# Side-chain changes in a minibinder against TsaE

The starting design was a helical minibinder of 93 residues that could not be placed on its target with any confidence. That target was TsaE, a tRNA threonylcarbamoyladenosine biosynthesis protein from the Terrabacteria group.

Target sequence: MGKSINIISHSPEETVKIGTKIAPFIGIGKIVYLNGDLGTGKTTLVQGITSYYNCLQRAKSPTFIIISSYKGDIQVHHCDLFRINNSEEIFDLSIEEYLETGNLIIEWPEKASIYLPPPTLEINFKHTSSDTNRNIILYSENEELIDAI

Starting design: DDDDDEEREERFERLKRRLTEYVRELNSPNYDPEEVEELMERILELIEELLEEIGDDDDRIDRLALQFWYRYMRRQYRLFRRRHPRHFDDDDQ

All structures and effects on binding were predicted by computation, and none was measured. In each round, a script made one change to the best design so far, and the two were compared.

## Round 1: L19K

Binder L19, in helix 1, had no reliably assigned target partner when it was changed to lysine. The predicted effect was negative, and the change was dropped. The binder's placement stayed uncertain, but a charge may have been unwelcome at a position suited to a hydrophobic side chain.

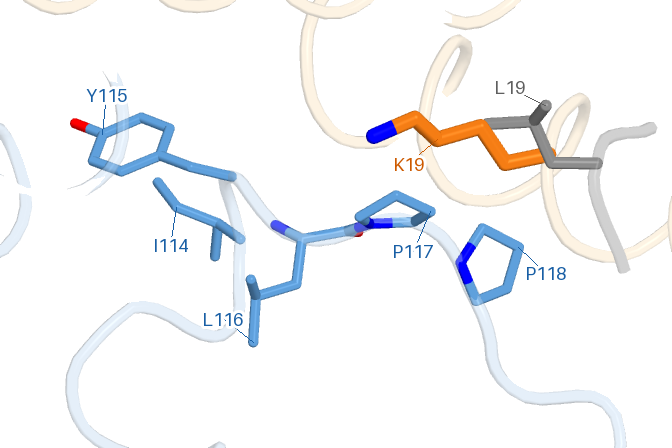
Binder change L19K, with the old side chain in gray, the new one in orange, and target residues I114 to P118 in blue. Throughout, dashed lines are the polar contacts of just the one model drawn; the text counts only contacts that most of the models share.

## Round 2: W69I

In binder helix 3, W69, whose contacts were likewise unknown, became isoleucine. This variant ranked lower than the start and was discarded. No dependable binding mode emerged, so the loss of the large aromatic surface was only a possible cause.

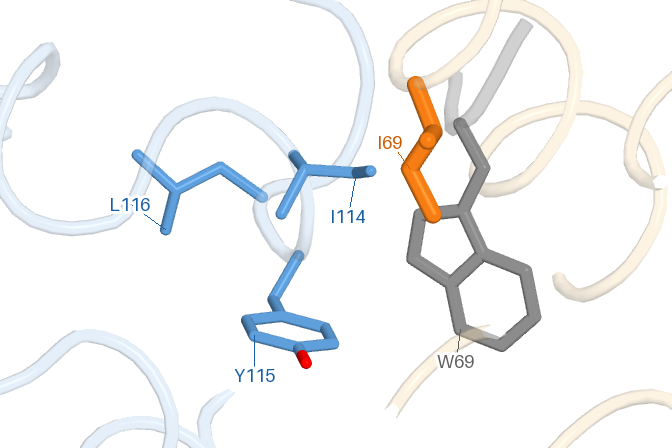
W69I with target I114, Y115 and L116, the old binder overlaid on the new pose.

## Round 3: Q76N

Asparagine replaced binder Q76, a helix 3 residue with no established partner. The change was computed to be unfavorable, so glutamine stayed. The complex remained unresolved, though the same amide on a shorter side chain suggested that reach might matter.

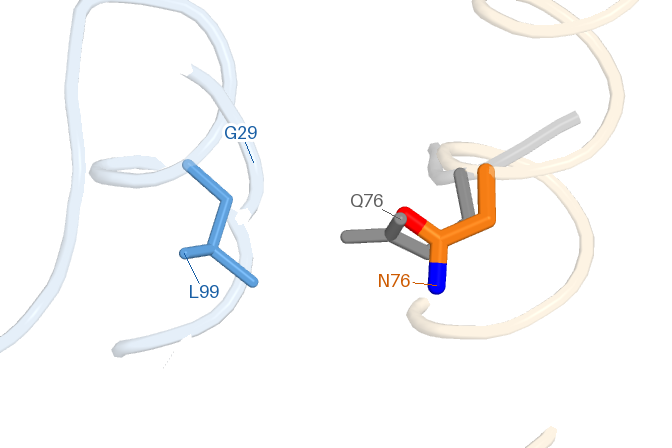
Q76N shown with target G29 and L99.

## Round 4: N27D

Binder N27 in helix 1, also without defined contacts, was changed to aspartate. The predicted effect was neutral, and the start was retained. In the variant's model, D27 formed a salt bridge with target K30, hydrogen-bonded to target T120, and lay against T120 and N142. The cost of stripping water from a carboxylate may have offset these interactions.

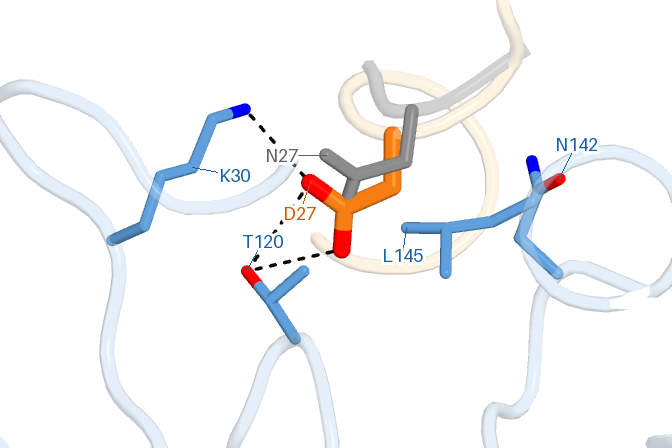
N27D among target K30, T120, N142 and L145.

## Round 5: S28D

Aspartate was next tried at binder S28, a loop residue whose position against the target was uncertain. The design ranked lower and was set aside. It had no trustworthy placement either, so contacts could not explain the result.

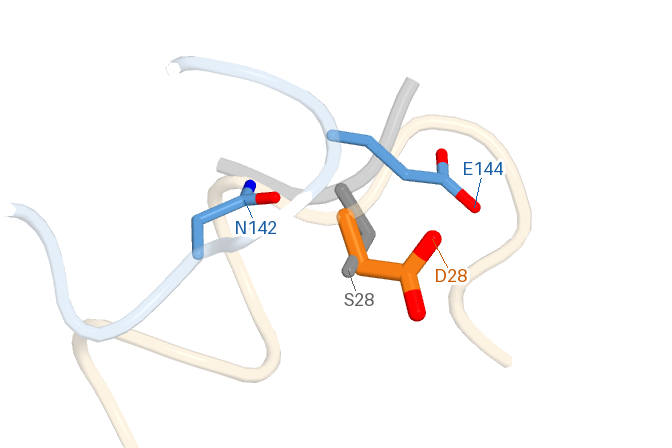
S28D alongside target N142 and E144.

## Round 6: A65V

Binder A65, in helix 3 and with no known partner, was enlarged to valine. The ranking was essentially unchanged, and alanine was kept. V65 rested against target Y115, a reasonable hydrophobic pairing, but valine's poorer fit to a helix may have cancelled any benefit.

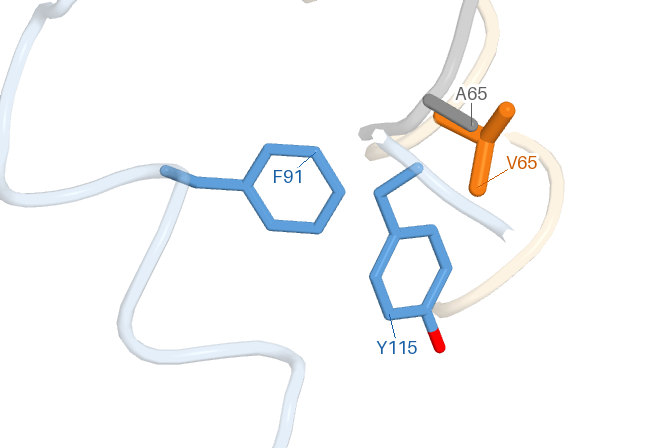
A65V with target F91 and Y115.

## Round 7: W69F

Phenylalanine took the place of binder W69 in helix 3, where contacts were still undefined. The predicted effect was negative, and tryptophan remained. Again the binder could not be placed reliably. Since both isoleucine and phenylalanine fell short, the position probably needed the indole's size or its hydrogen-bond donor.

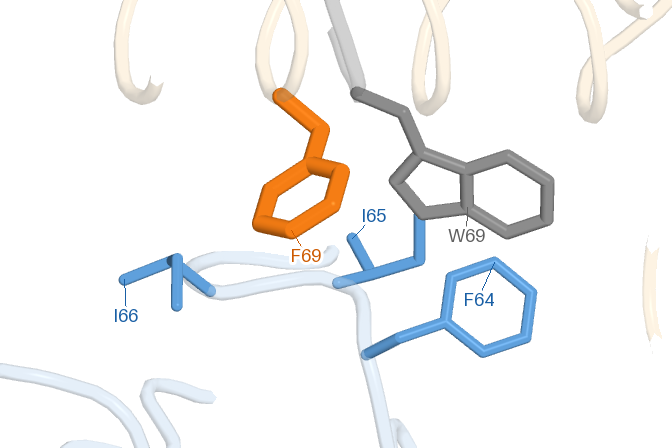
W69F with the target's F64, I65 and I66, the old binder superimposed on the new pose.

## Round 8: R75I

Binder R75, another helix 3 residue without assigned contacts, became isoleucine. The change was computed to be strongly favorable, and this variant became the best design so far.

I75 nestled against target E96, L99 and E100. Two glutamates might seem to call for arginine, but their methylene groups and the neighboring leucine can also form a nonpolar surface. A compact hydrophobic side chain probably matched that surface better than a long, flexible, charged one, helping the binder settle into a defined position.

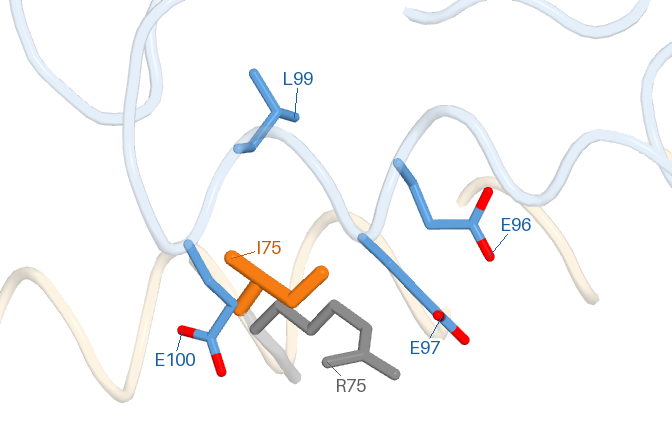
R75I with target E96, E97, L99 and E100.

## Round 9: V23I

With R75I carried forward, binder V23 in helix 1 only grazed target P118, P119 and T120. Changing it to isoleucine left the ranking about level, so valine stayed. I23 brushed the same residues and target N142, and the extra carbon apparently added little real packing.

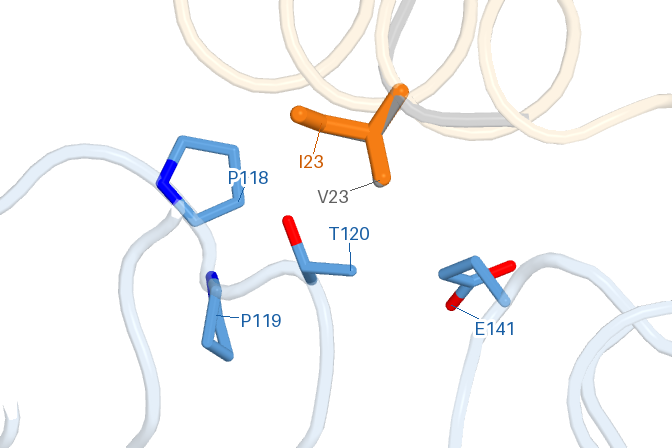
V23I beside target P118, P119, T120 and E141.

## Round 10: R60Q

Glutamine replaced binder R60, which sat in helix 3 without a persistent target contact. The predicted effect was negligible, and the change was not adopted. Q60 found no lasting partner either, suggesting that the charge mattered little in this design.

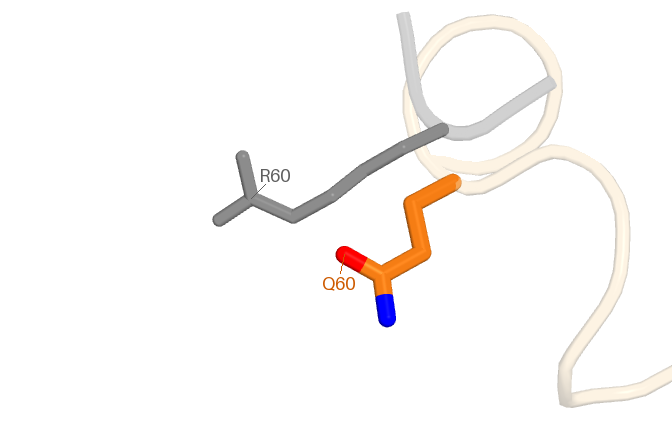
R60Q with the old binder overlaid on the new pose and no target residue near enough to draw.

## Round 11: F68M

Binder F68 in helix 3 lay against target F91, I95, E96, L116 and P117 before it was changed to methionine. The variant ranked higher, making R75I+F68M the best design so far.

M68 kept contact with target F91 and E96 and reached Y115 in place of the others. Helix 1 contacts shifted too. Binder R24 lost its salt bridge with target E141 but gained packing and a backbone hydrogen bond with target N142, while binder N27 gained a hydrogen bond to target T120. Flexible methionine may have fitted between the target's aromatic rings more easily than a rigid phenyl group, letting both helices seat better.

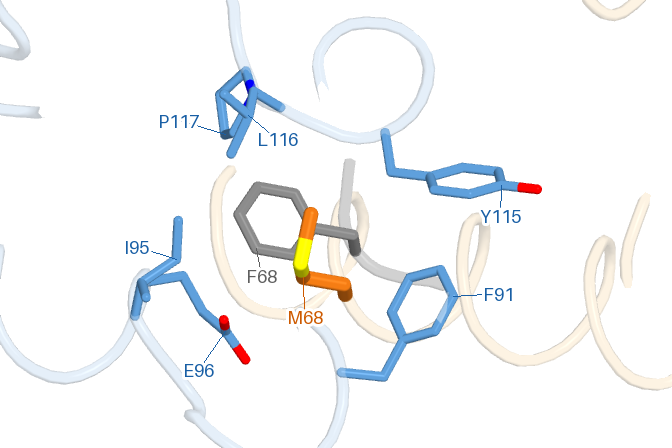
F68M amid target F91, I95, E96, Y115, L116 and P117.

## Round 12: K16Y

In helix 1, binder K16 donated a hydrogen bond to the backbone of target I114. Its replacement by tyrosine was computed to be neutral and was not kept. Y16 leaned on target P118 instead, and binder N27 lost its packing against target T120. The new ring contact seemed roughly to balance what was given up.

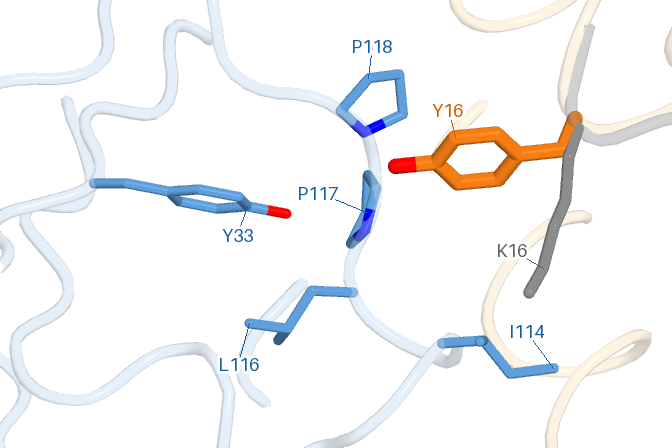
K16Y with target Y33, I114, L116, P117 and P118.

## Round 13: L19M

Binder L19 in helix 1, by now resting on target P118, was changed to methionine. The two designs ranked about equally, so leucine remained. M19 also touched P118, although packing was lost between binder N27 and target T120 and between binder M68 and target E96. A flexible hydrophobic residue of similar size appeared to be an adequate substitute.

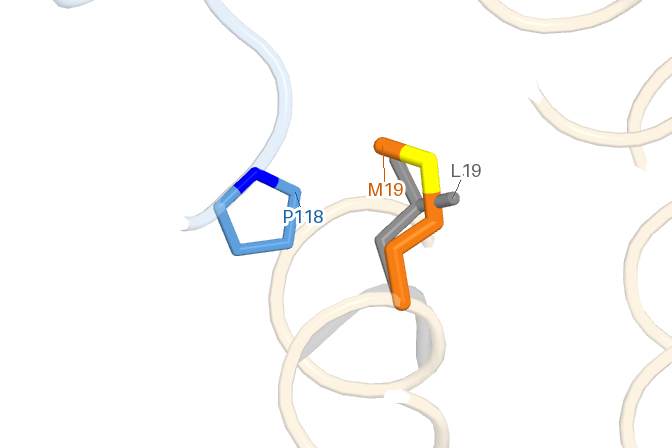
L19M next to target P118.

## Round 14: R82P

Proline replaced binder R82, which formed a salt bridge from helix 3 to target E100. The predicted effect was neutral, and arginine was retained. P82 made no consistent target contact, and binder N27 no longer packed against target N142. The salt bridge was probably dispensable, and proline may have been tolerated because it fell late in the helix.

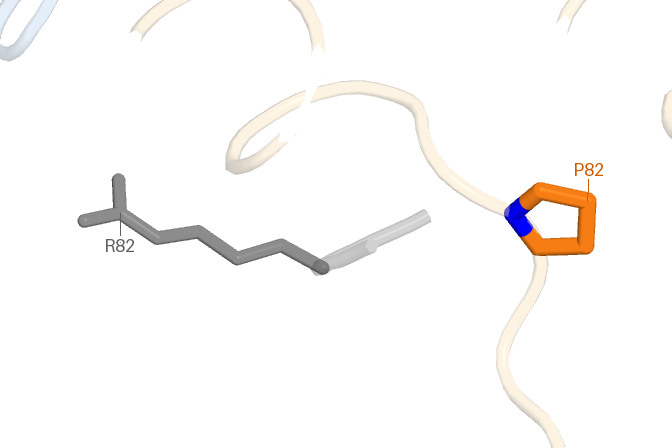
R82P with the old binder superimposed on the new pose and no target residue within drawing range.

## Round 15: L19Y

Binder L19, the helix 1 partner of target P118, was changed to tyrosine. This was computed to be strongly unfavorable, and the variant was rejected.

Y19 still met P118, but the surrounding contacts were rearranged. Binder V23 moved from target P118 to E141, and binder T20 and R24 both lost their packing against E141. In helix 3, binder W69 picked up target P118, and binder Y72 picked up target I31. The bulky ring likely pushed the binder into a poorer fit. Together with the lysine and methionine results, this suggested a need for a medium-sized nonpolar side chain.

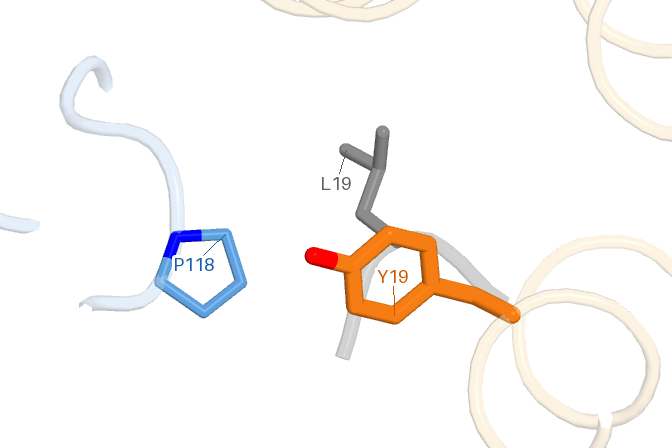
L19Y next to target P118.

## The final design: R75I+F68M

The best design overall carried R75I+F68M. It ranked far higher than the start, and its interface was predicted with confidence.

Final design: DDDDDEEREERFERLKRRLTEYVRELNSPNYDPEEVEELMERILELIEELLEEIGDDDDRIDRLALQMWYRYMRIQYRLFRRRHPRHFDDDDQ

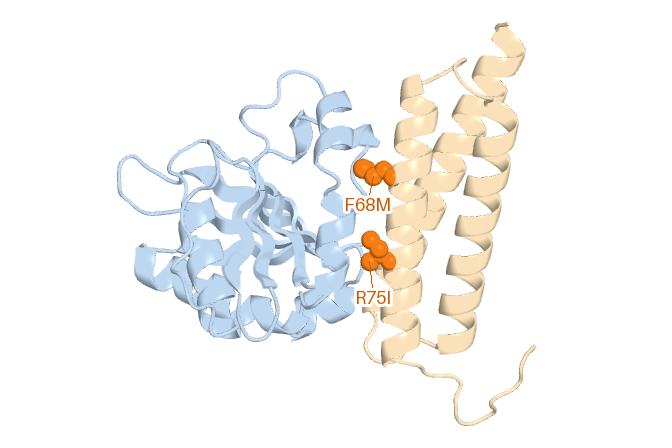
The whole final complex, with the target in pale blue, the binder in pale orange, and the side chains changed by R75I+F68M as orange spheres.

## What this target wants from a binder

The predictions favored moderately sized hydrophobic side chains at two positions in binder helix 3. Isoleucine at 75, against target L99 and the glutamates around it, gave the largest gain. Methionine at 68, against target F91, E96 and Y115, added to it.

On the same helix, the predictions favored keeping W69 and Q76. In the final model, W69 packed against target Y115 and hydrogen-bonded to its backbone, while Q76 reached the backbone of target G29. Those bonds may explain why smaller replacements ranked lower, although they were tried only in the starting design. Binder R60, R71, R78 and R82 formed salt bridges with target glutamates, but R82 was replaceable, as was R60 before its bridge appeared.

In binder helix 1, the predictions favored leucine or methionine at 19 against target P118, while positions 16, 23 and 27 each tolerated the one alternative tried. In the following loop, serine was preferred at 28, where it finally hydrogen-bonded to target E144, a residue that could repel aspartate.

The changes to avoid, by these predictions, were lysine or tyrosine at binder position 19, aspartate at 28, loss of the indole at 69, a shorter amide at 76, and a return to arginine at 75, however acidic the nearby target surface looked.